Target, an Imm50 family immunity protein from Actinokineospora (possibly one domain of it): MTADLTEAISGLDLINLHWDDRGAELSVSFEGPLKRPFSPDEPDHDHVRLRLSFTGVSEFRVRGWSHIPIDSATVTQTADGVEATFTGPATSAEVTARSVELLAVSTFRLAAP

Starting antibody Fv, with each chain numbered sequentially: VH: EVKLLESGPGLVQPSQTLSLTCTVSGFPVALYRVSWVRQPPGKGLEWIAAIALFDRKLYNSALKSRLSINRDTSKSQVFLKMNSLQTEDTAIYFCTRGGDEPALYYWGPGTMVTVSS VL: DIQMTQSPPSLSASLGDKVTITCQASQDIRNKLAWYQQKPGKAPRQLIRYASELMLGTPSRFSGSGSGRDFSFSISNVASEDIASYYCLQYYGLLTFGAGTKLEIK

The predicted pose of the binder on its target:
Amino acid sequence: MTADLTEAISGLDLINLHWDDRGAELSVSFEGPLKRPFSPDEPDHDHVRLRLSFTGVSEFRVRGWSHIPIDSATVTQTADGVEATFTGPATSAEVTARSVELLAVSTFRLAAP
Amino acid sequence: EVKLLESGPGLVQPSQTLSLTCTVSGFPVALYRVSWVRQPPGKGLEWIAAIALFDRKLYNSALKSRLSINRDTSKSQVFLKMNSLQTEDTAIYFCTRGGDEPALYYWGPGTMVTVSS
Amino acid sequence: DIQMTQSPPSLSASLGDKVTITCQASQDIRNKLAWYQQKPGKAPRQLIRYASELMLGTPSRFSGSGSGRDFSFSISNVASEDIASYYCLQYYGLLTFGAGTKLEIK
């Protein structure tokens, strides 16, 4: 469901946008505090890193960029594919694509300062 | 640790409906694409169906009219139904998931389905 | 749908040989191709992703190459444990396997 994915990425940092020109694919990576529905790979892991892979991308727009966590994430199935919006205080990203998959989920322990 | 385990009826008769269950653990089933692949005895691998994000249901075009895939996120299970079974549907049925790319990295041990009178 | 044409359907090799298996896609699939090994009675094991990248634990005598429509998989220094069937899989669109290649040792 759309709500499950939105909940999974809400409050995470948007840390990477990667365009793979070999496949016309966009990867969007997030990381932040470990939360449901994810379980730690090891008992002391307190953070999660994940990647969304969009394929068949027809539009991609970014206004501003920062490491500030995303306030709002919406990923919605449409008749023709998917639409995603990721919005934070200094970042707005919009994606239109044929499909999206969740890939590369891992957990880690944040190093102490 | 990612695990997938298939279960099914073993022996079924022609014209009946096949019902298969894939029970998964180690990942949230609602967020990952889970696929079914079959292999008739002595023959090659055939991808047949998947369920992905947003309950998107993907089917092998040759089999689409006979297939239905669903999932129950609270039970961490994916279900495959295939109507109008014929002897040609005799195969080992695997459930699978991708790794860090969409190719199929994690596999269950498979369950044998024999369609016979 | 994307068809994968895999050849040969079977190979017979001596220990230490180099063997090559090919897959041709019906359209450009970029580098979205994987190779699998399947031993009798077992689930397939992914050996290669992105046409040429070895998965963790794949012996270095295995290799893959190609892009677009034409792909090759090779085993150098064939060993007895390499007796298996080998499959390509395209994952650019809906997943499609090649028909497979059975490797036997003479």

The site spanned the target's N-terminal residues, the loop at P37, strands bearing E25, R51, V75, Q77 and V82, and the V100–V105 stretch. The heavy-chain loops made most of the starting contacts, while light-chain K32 formed a salt bridge with target E25. All structures and binding outcomes were computed, not measured.

## Trial 1

With heavy-chain A30F/L53R, predicted binding fell sharply. In the parent, A30 had grazed target D4, and L53 had rested against target L5, V100 and E101. The variant could not be placed reliably. Added bulk, or charge in a largely nonpolar patch, may have been responsible.

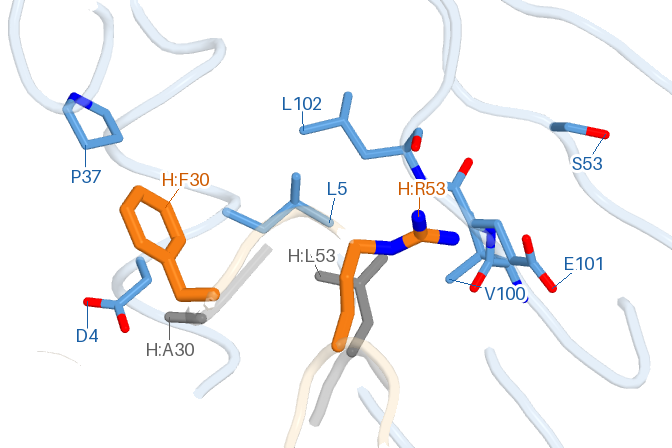
Heavy-chain A30F/L53R overlaid on the parent's pose near target D4, L5 and V100, with old side chains gray, new ones orange and target residues blue. In every panel, a dashed line is a polar contact in that particular model; the text follows the consensus of the predictions, so the two can differ.

## Trial 2

Heavy-chain L31Y/R56P appeared to hurt predicted binding. L31 had contacted target D4 and L102, and R56 had contacted target Q77. No dependable pose emerged, although proline, which restricts the backbone, could have distorted CDR-H2.

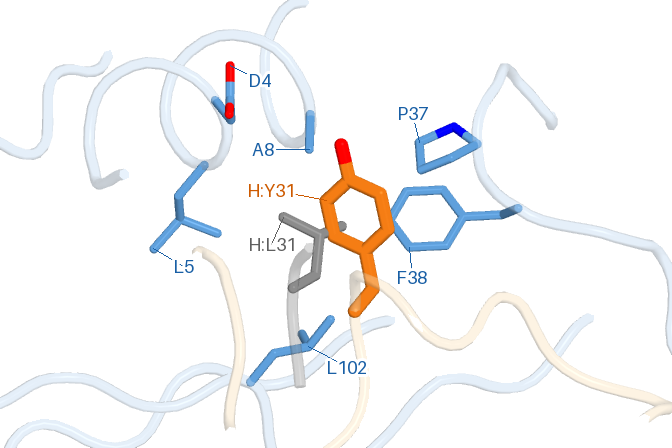
Heavy-chain L31Y near target D4, L5, P37 and L102.

## Trial 3

Heavy-chain R56T/D100W brought a large loss of predicted affinity. Besides the R56 contact with target Q77, the mutations put at risk D100, which lay against target A104 and hydrogen-bonded through its backbone to target R51. The new pose was uncertain, but tryptophan may have been too bulky there.

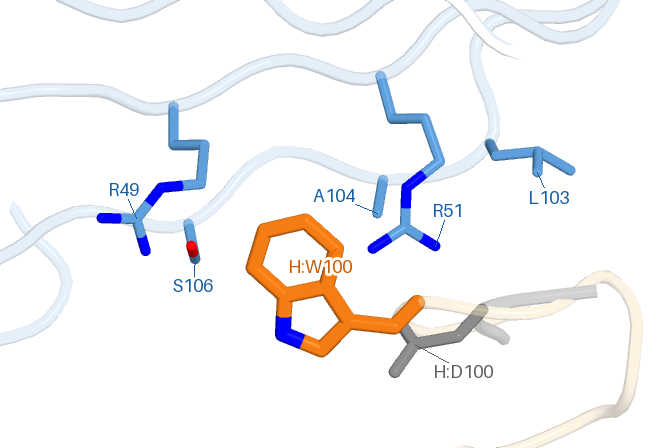
Heavy-chain D100W near target R51, L103 and A104.

## Trial 4

Heavy-chain L53H/F54N/R56K was predicted to be strongly detrimental. F54 had nestled among target M1, T2, V75, Q77, V82 and V100, next to the patch covered by L53. No trustworthy pose was found, plausibly because two hydrophobic anchors had become polar.

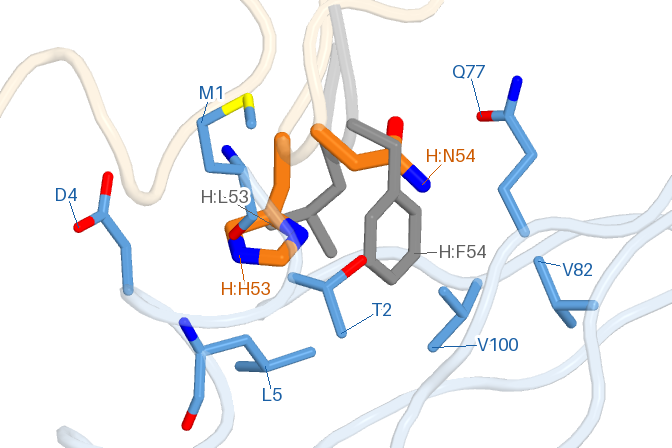
Heavy-chain L53H/F54N overlaid on the parent's pose near target L5, Q77, V82 and V100.

## Trial 5

With heavy-chain F54Y and light-chain Y50R, predicted binding rose sharply, and the variant became the parent. Y54 kept the packing against target Q77 and V82 and hydrogen-bonded to the target V75 backbone, a bond that phenylalanine's ring cannot make. Light-chain R50 approached target R51, a normally unfavorable pairing of like charges where tyrosine had made no stable contact.

Elsewhere, heavy-chain E101 gained a salt bridge to target R51, G99 a backbone hydrogen bond with target A104, and L31 a contact with target A3. Neither mutation could be credited alone.

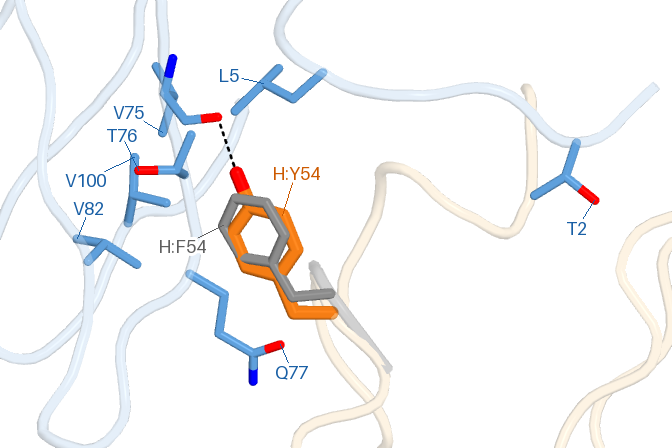
Heavy-chain F54Y near target V75, Q77 and V82.

## Trial 6

Heavy-chain Y54F/D100A seemed to weaken modelled binding. F54 recovered its broader packing but lost the hydrogen bond to target V75. A100 kept the backbone bond to target R51 and the contact with target A104, while light-chain R30 left target G23. The missing hydroxyl, or the missing negative charge near R51, may have mattered.

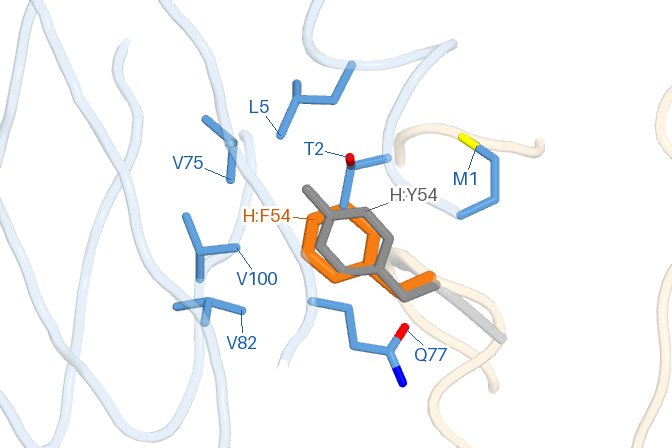
Heavy-chain Y54F near target M1, V75, Q77 and V82.

## Trial 7

Heavy-chain D100L with light-chain R50Y gave a steep loss of predicted affinity. L100 still touched target A104 but no longer bonded to target R51, and the bonds from heavy-chain G99 and E101 also disappeared. Removing the like-charge pairing at light-chain position 50 evidently did not offset this loosening of CDR-H3.

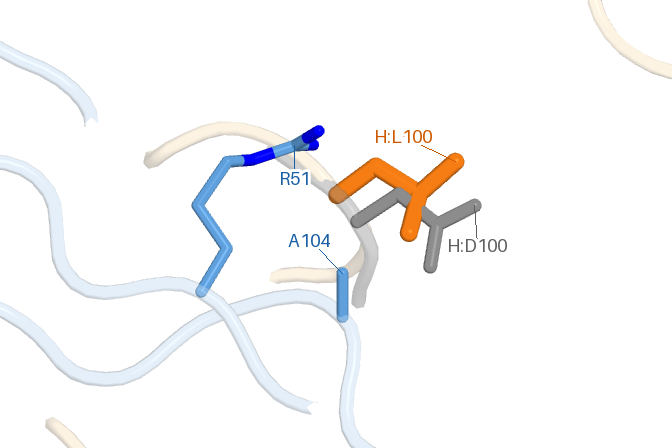
Heavy-chain D100L near target R51 and A104.

## Trial 8

Heavy-chain Y54L/D100K was judged highly detrimental to predicted binding. L54 packed against target T2, V75, V82 and V100 but offered no hydrogen bond. K100 only brushed target R51 and L103, and the bonds from heavy-chain G99 and E101 were again lost. Reversing the charge beside R51 probably contributed.

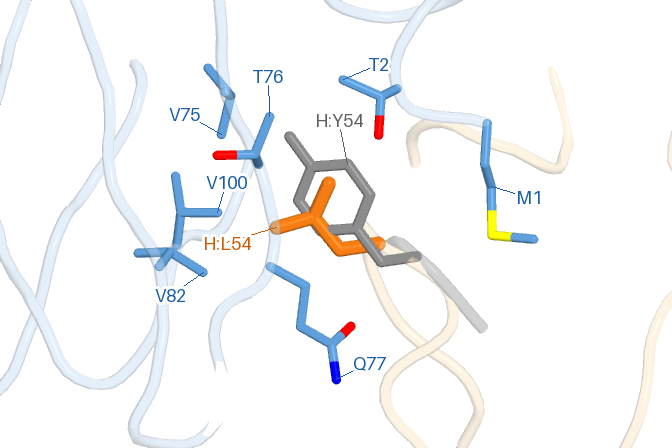
Heavy-chain Y54L near target T2, V75, V82 and V100.

## Trial 9

With heavy-chain L31Y/G99H, predicted binding went up, and both mutations were carried forward. Y31 retained leucine's contacts with target A3, D4, L5 and L102, reached target P37 and hydrogen-bonded to the target D4 backbone. H99 kept glycine's backbone bond with target A104 and added packing against it.

Heavy-chain T73 also bonded to the target M1 backbone, whereas Y54 lost its bond to target V75, suggesting that this bond was dispensable. The earlier setback with L31Y may therefore have reflected R56P or the different parent.

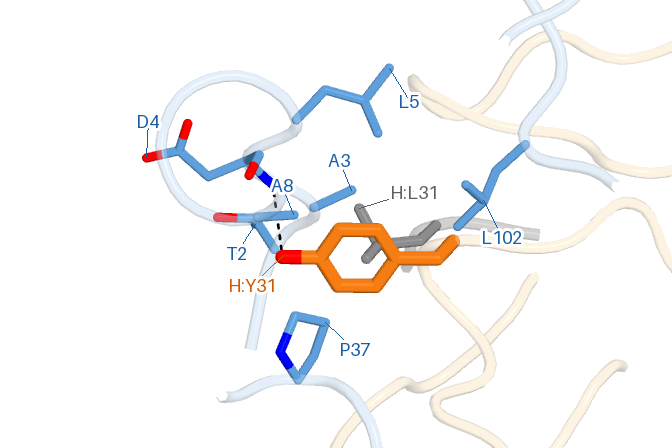
Heavy-chain L31Y near target A3, D4, L5, P37 and L102.

## Trial 10

Heavy-chain Y32P/D100E with light-chain R30P appeared to hurt predicted binding badly. Heavy-chain position 32 lost its packing on target V105, although E100 preserved aspartate's contacts and added a backbone bond with target L103. Light-chain P30 touched target R22 but gave up arginine's salt bridges to target D20 and E25, and the light-chain K32 bridge also broke. The prolines thus seemed the likelier culprits.

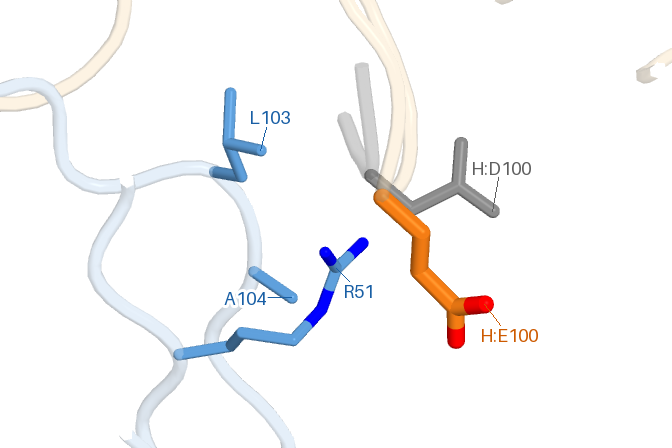
Heavy-chain D100E near target R51, L103 and A104.

## Trial 11

Heavy-chain P28L/L53Y/D100A led to a large loss of predicted affinity. L28 contacted target P37 as proline had, while A100 lost the packing against target A104. Y53 traded target V100 for A3 and L102 and bonded to the A3 backbone. The pose shifted, drawing heavy-chain Y31 off target L5 and Y54 off target V82, perhaps to accommodate the larger ring.

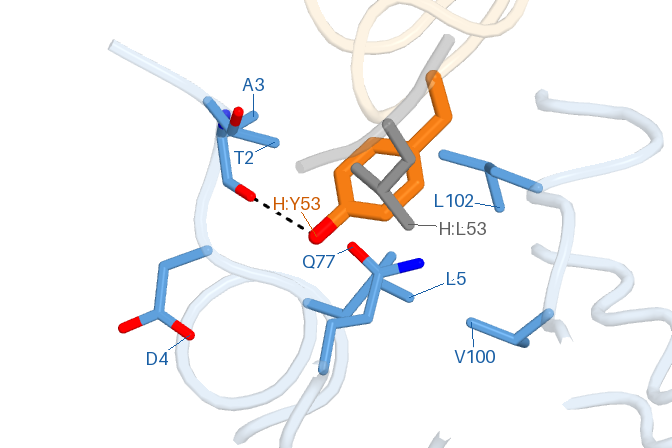
Heavy-chain L53Y near target A3, L5, V100 and L102.

## Trial 12

Heavy-chain Y31L/Y54L/H99E proved strongly detrimental in the predictions. L31 lost the hydrogen bond to target D4, and E99 kept its backbone bond with target A104 but not the packing. L54 still met target Q77 and V82. The bonds from heavy-chain T73 to target M1 and heavy-chain E101 to target R51 vanished, suggesting a generally looser fit without the three rings.

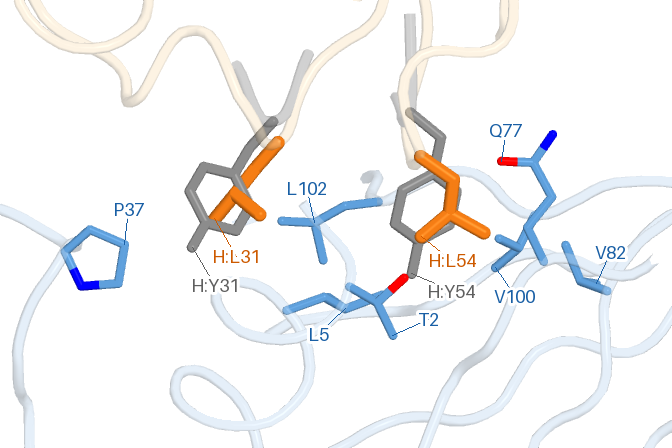
Heavy-chain Y31L/Y54L near target L5, P37, Q77 and V82.

## Trial 13

With heavy-chain Y31L/R56K/D100K, predicted binding dropped steeply. L31 lost both target P37 and the bond to target D4, and K56 only skimmed target S99, where arginine had packed. K100 kept the backbone bond to target R51 this time and added one with target L103, but heavy-chain H99 lost its bond with target A104. Backbone bonding at position 100 was apparently not enough.

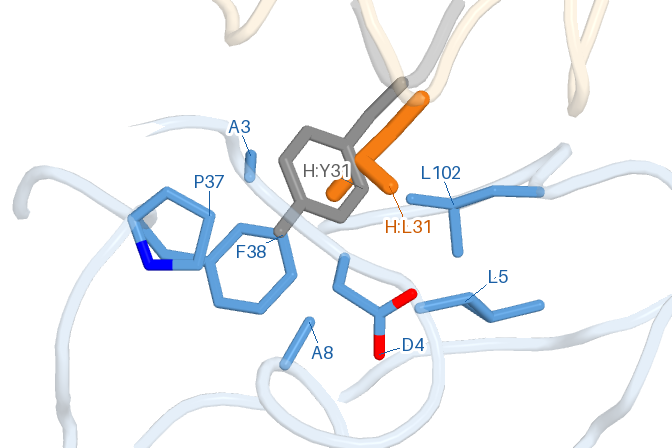
Heavy-chain Y31L near target A3, D4, P37 and L102.

## Trial 14

Heavy-chain Y31L/Y32I/P102F seemed very harmful to predicted binding. The mutations removed the tyrosines that had covered the target's N-terminal residues and V105, along with a proline that had scarcely reached target L103. With no reliable pose, the cause remained unresolved.

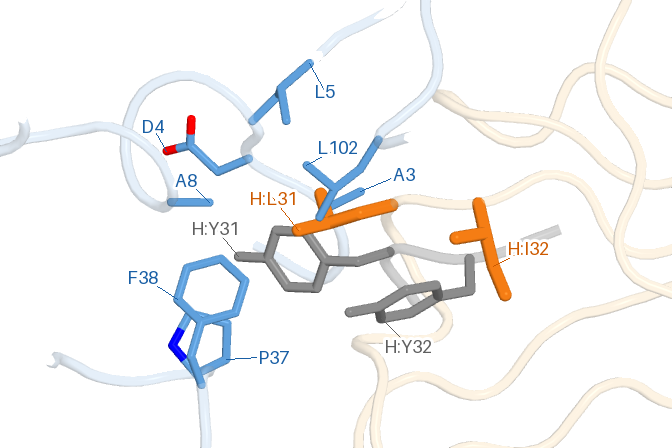
Heavy-chain Y31L/Y32I near target D4, L5, P37 and L102.

## Trial 15

Heavy-chain P28L/L104F with light-chain Y92G yielded a gain in predicted affinity, and the variant became the parent. L28 maintained the contact with target P37, and the other two positions made no stable target contact before or after. Light-chain D28 gained a salt bridge to target R22, but the mutated residues' own contacts did not explain the improvement.

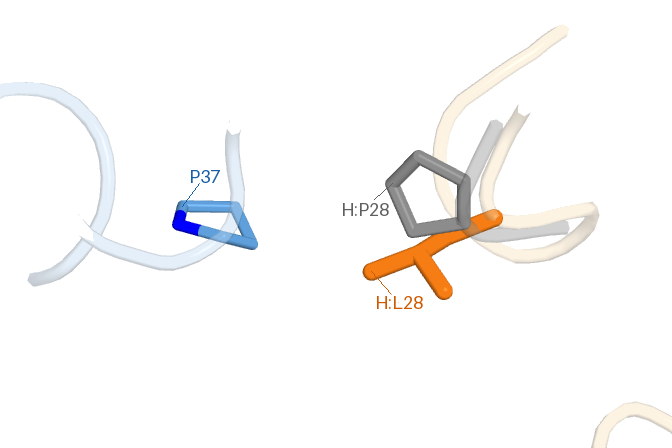
Heavy-chain P28L beside target P37.

## Trial 16

Heavy-chain D100S with light-chain R30S was predicted to be severely detrimental. Heavy-chain S100 stayed against target A104 but lost the bond to target R51. Light-chain S30, short and neutral, relinquished the salt bridges to target D20 and E25 and the packing on target R22 and G23. Two polar anchors thus appeared to be lost together.

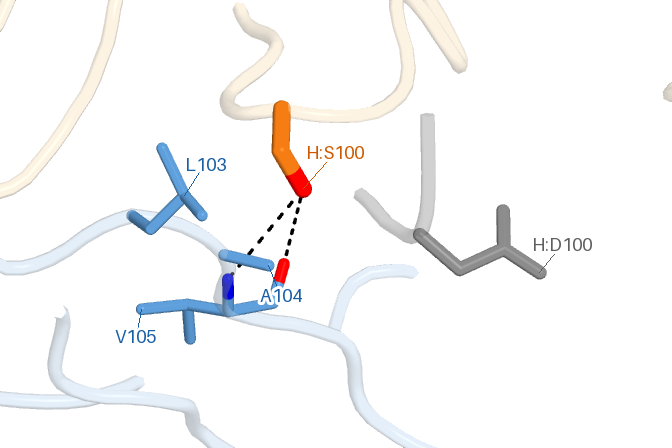
Heavy-chain D100S near target L103, A104 and V105, with the parent overlaid on the variant's pose.

## Final design

The best design came from trial 15 and carried heavy-chain P28L/L31Y/F54Y/G99H/L104F and light-chain Y50R/Y92G. Its interface was modelled with confidence, and its predicted binding far exceeded that of the start.

Final sequence: VH: EVKLLESGPGLVQPSQTLSLTCTVSGFLVAYYRVSWVRQPPGKGLEWIAAIALYDRKLYNSALKSRLSINRDTSKSQVFLKMNSLQTEDTAIYFCTRGHDEPAFYYWGPGTMVTVSS VL: DIQMTQSPPSLSASLGDKVTITCQASQDIRNKLAWYQQKPGKAPRQLIRRASELMLGTPSRFSGSGSGRDFSFSISNVASEDIASYYCLQYGGLLTFGAGTKLEIK

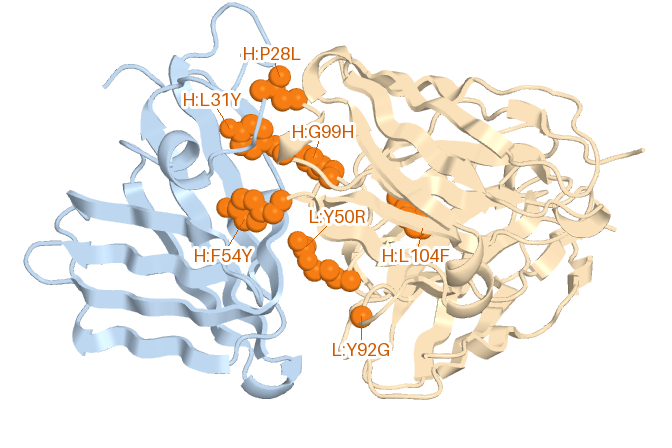
The final complex, with the target pale blue, the antibody pale orange and side chains differing from the start as orange spheres.

The predictions favored heavy-chain tyrosines, which combine packing with hydrogen bonding, at position 31 against target A3–L5, P37 and L102, at 32 against target L102 and V105, and at 54 against target Q77 and V82. They also favored a compact hydrophobic heavy-chain L53 over target L5, and H99 against target A104. Complementary charges completed the interface: heavy-chain D100 and E101 by target R51, heavy-chain R33 at target E101, light-chain R30 and K32 at the acidic target D20/E25 patch, and light-chain D28 at target R22.

The predictions disfavored replacing heavy-chain L53 or D100, removing those tyrosines or light-chain R30, and introducing proline at contact positions. Because every trial combined mutations, these preferences remained inferences rather than isolated effects.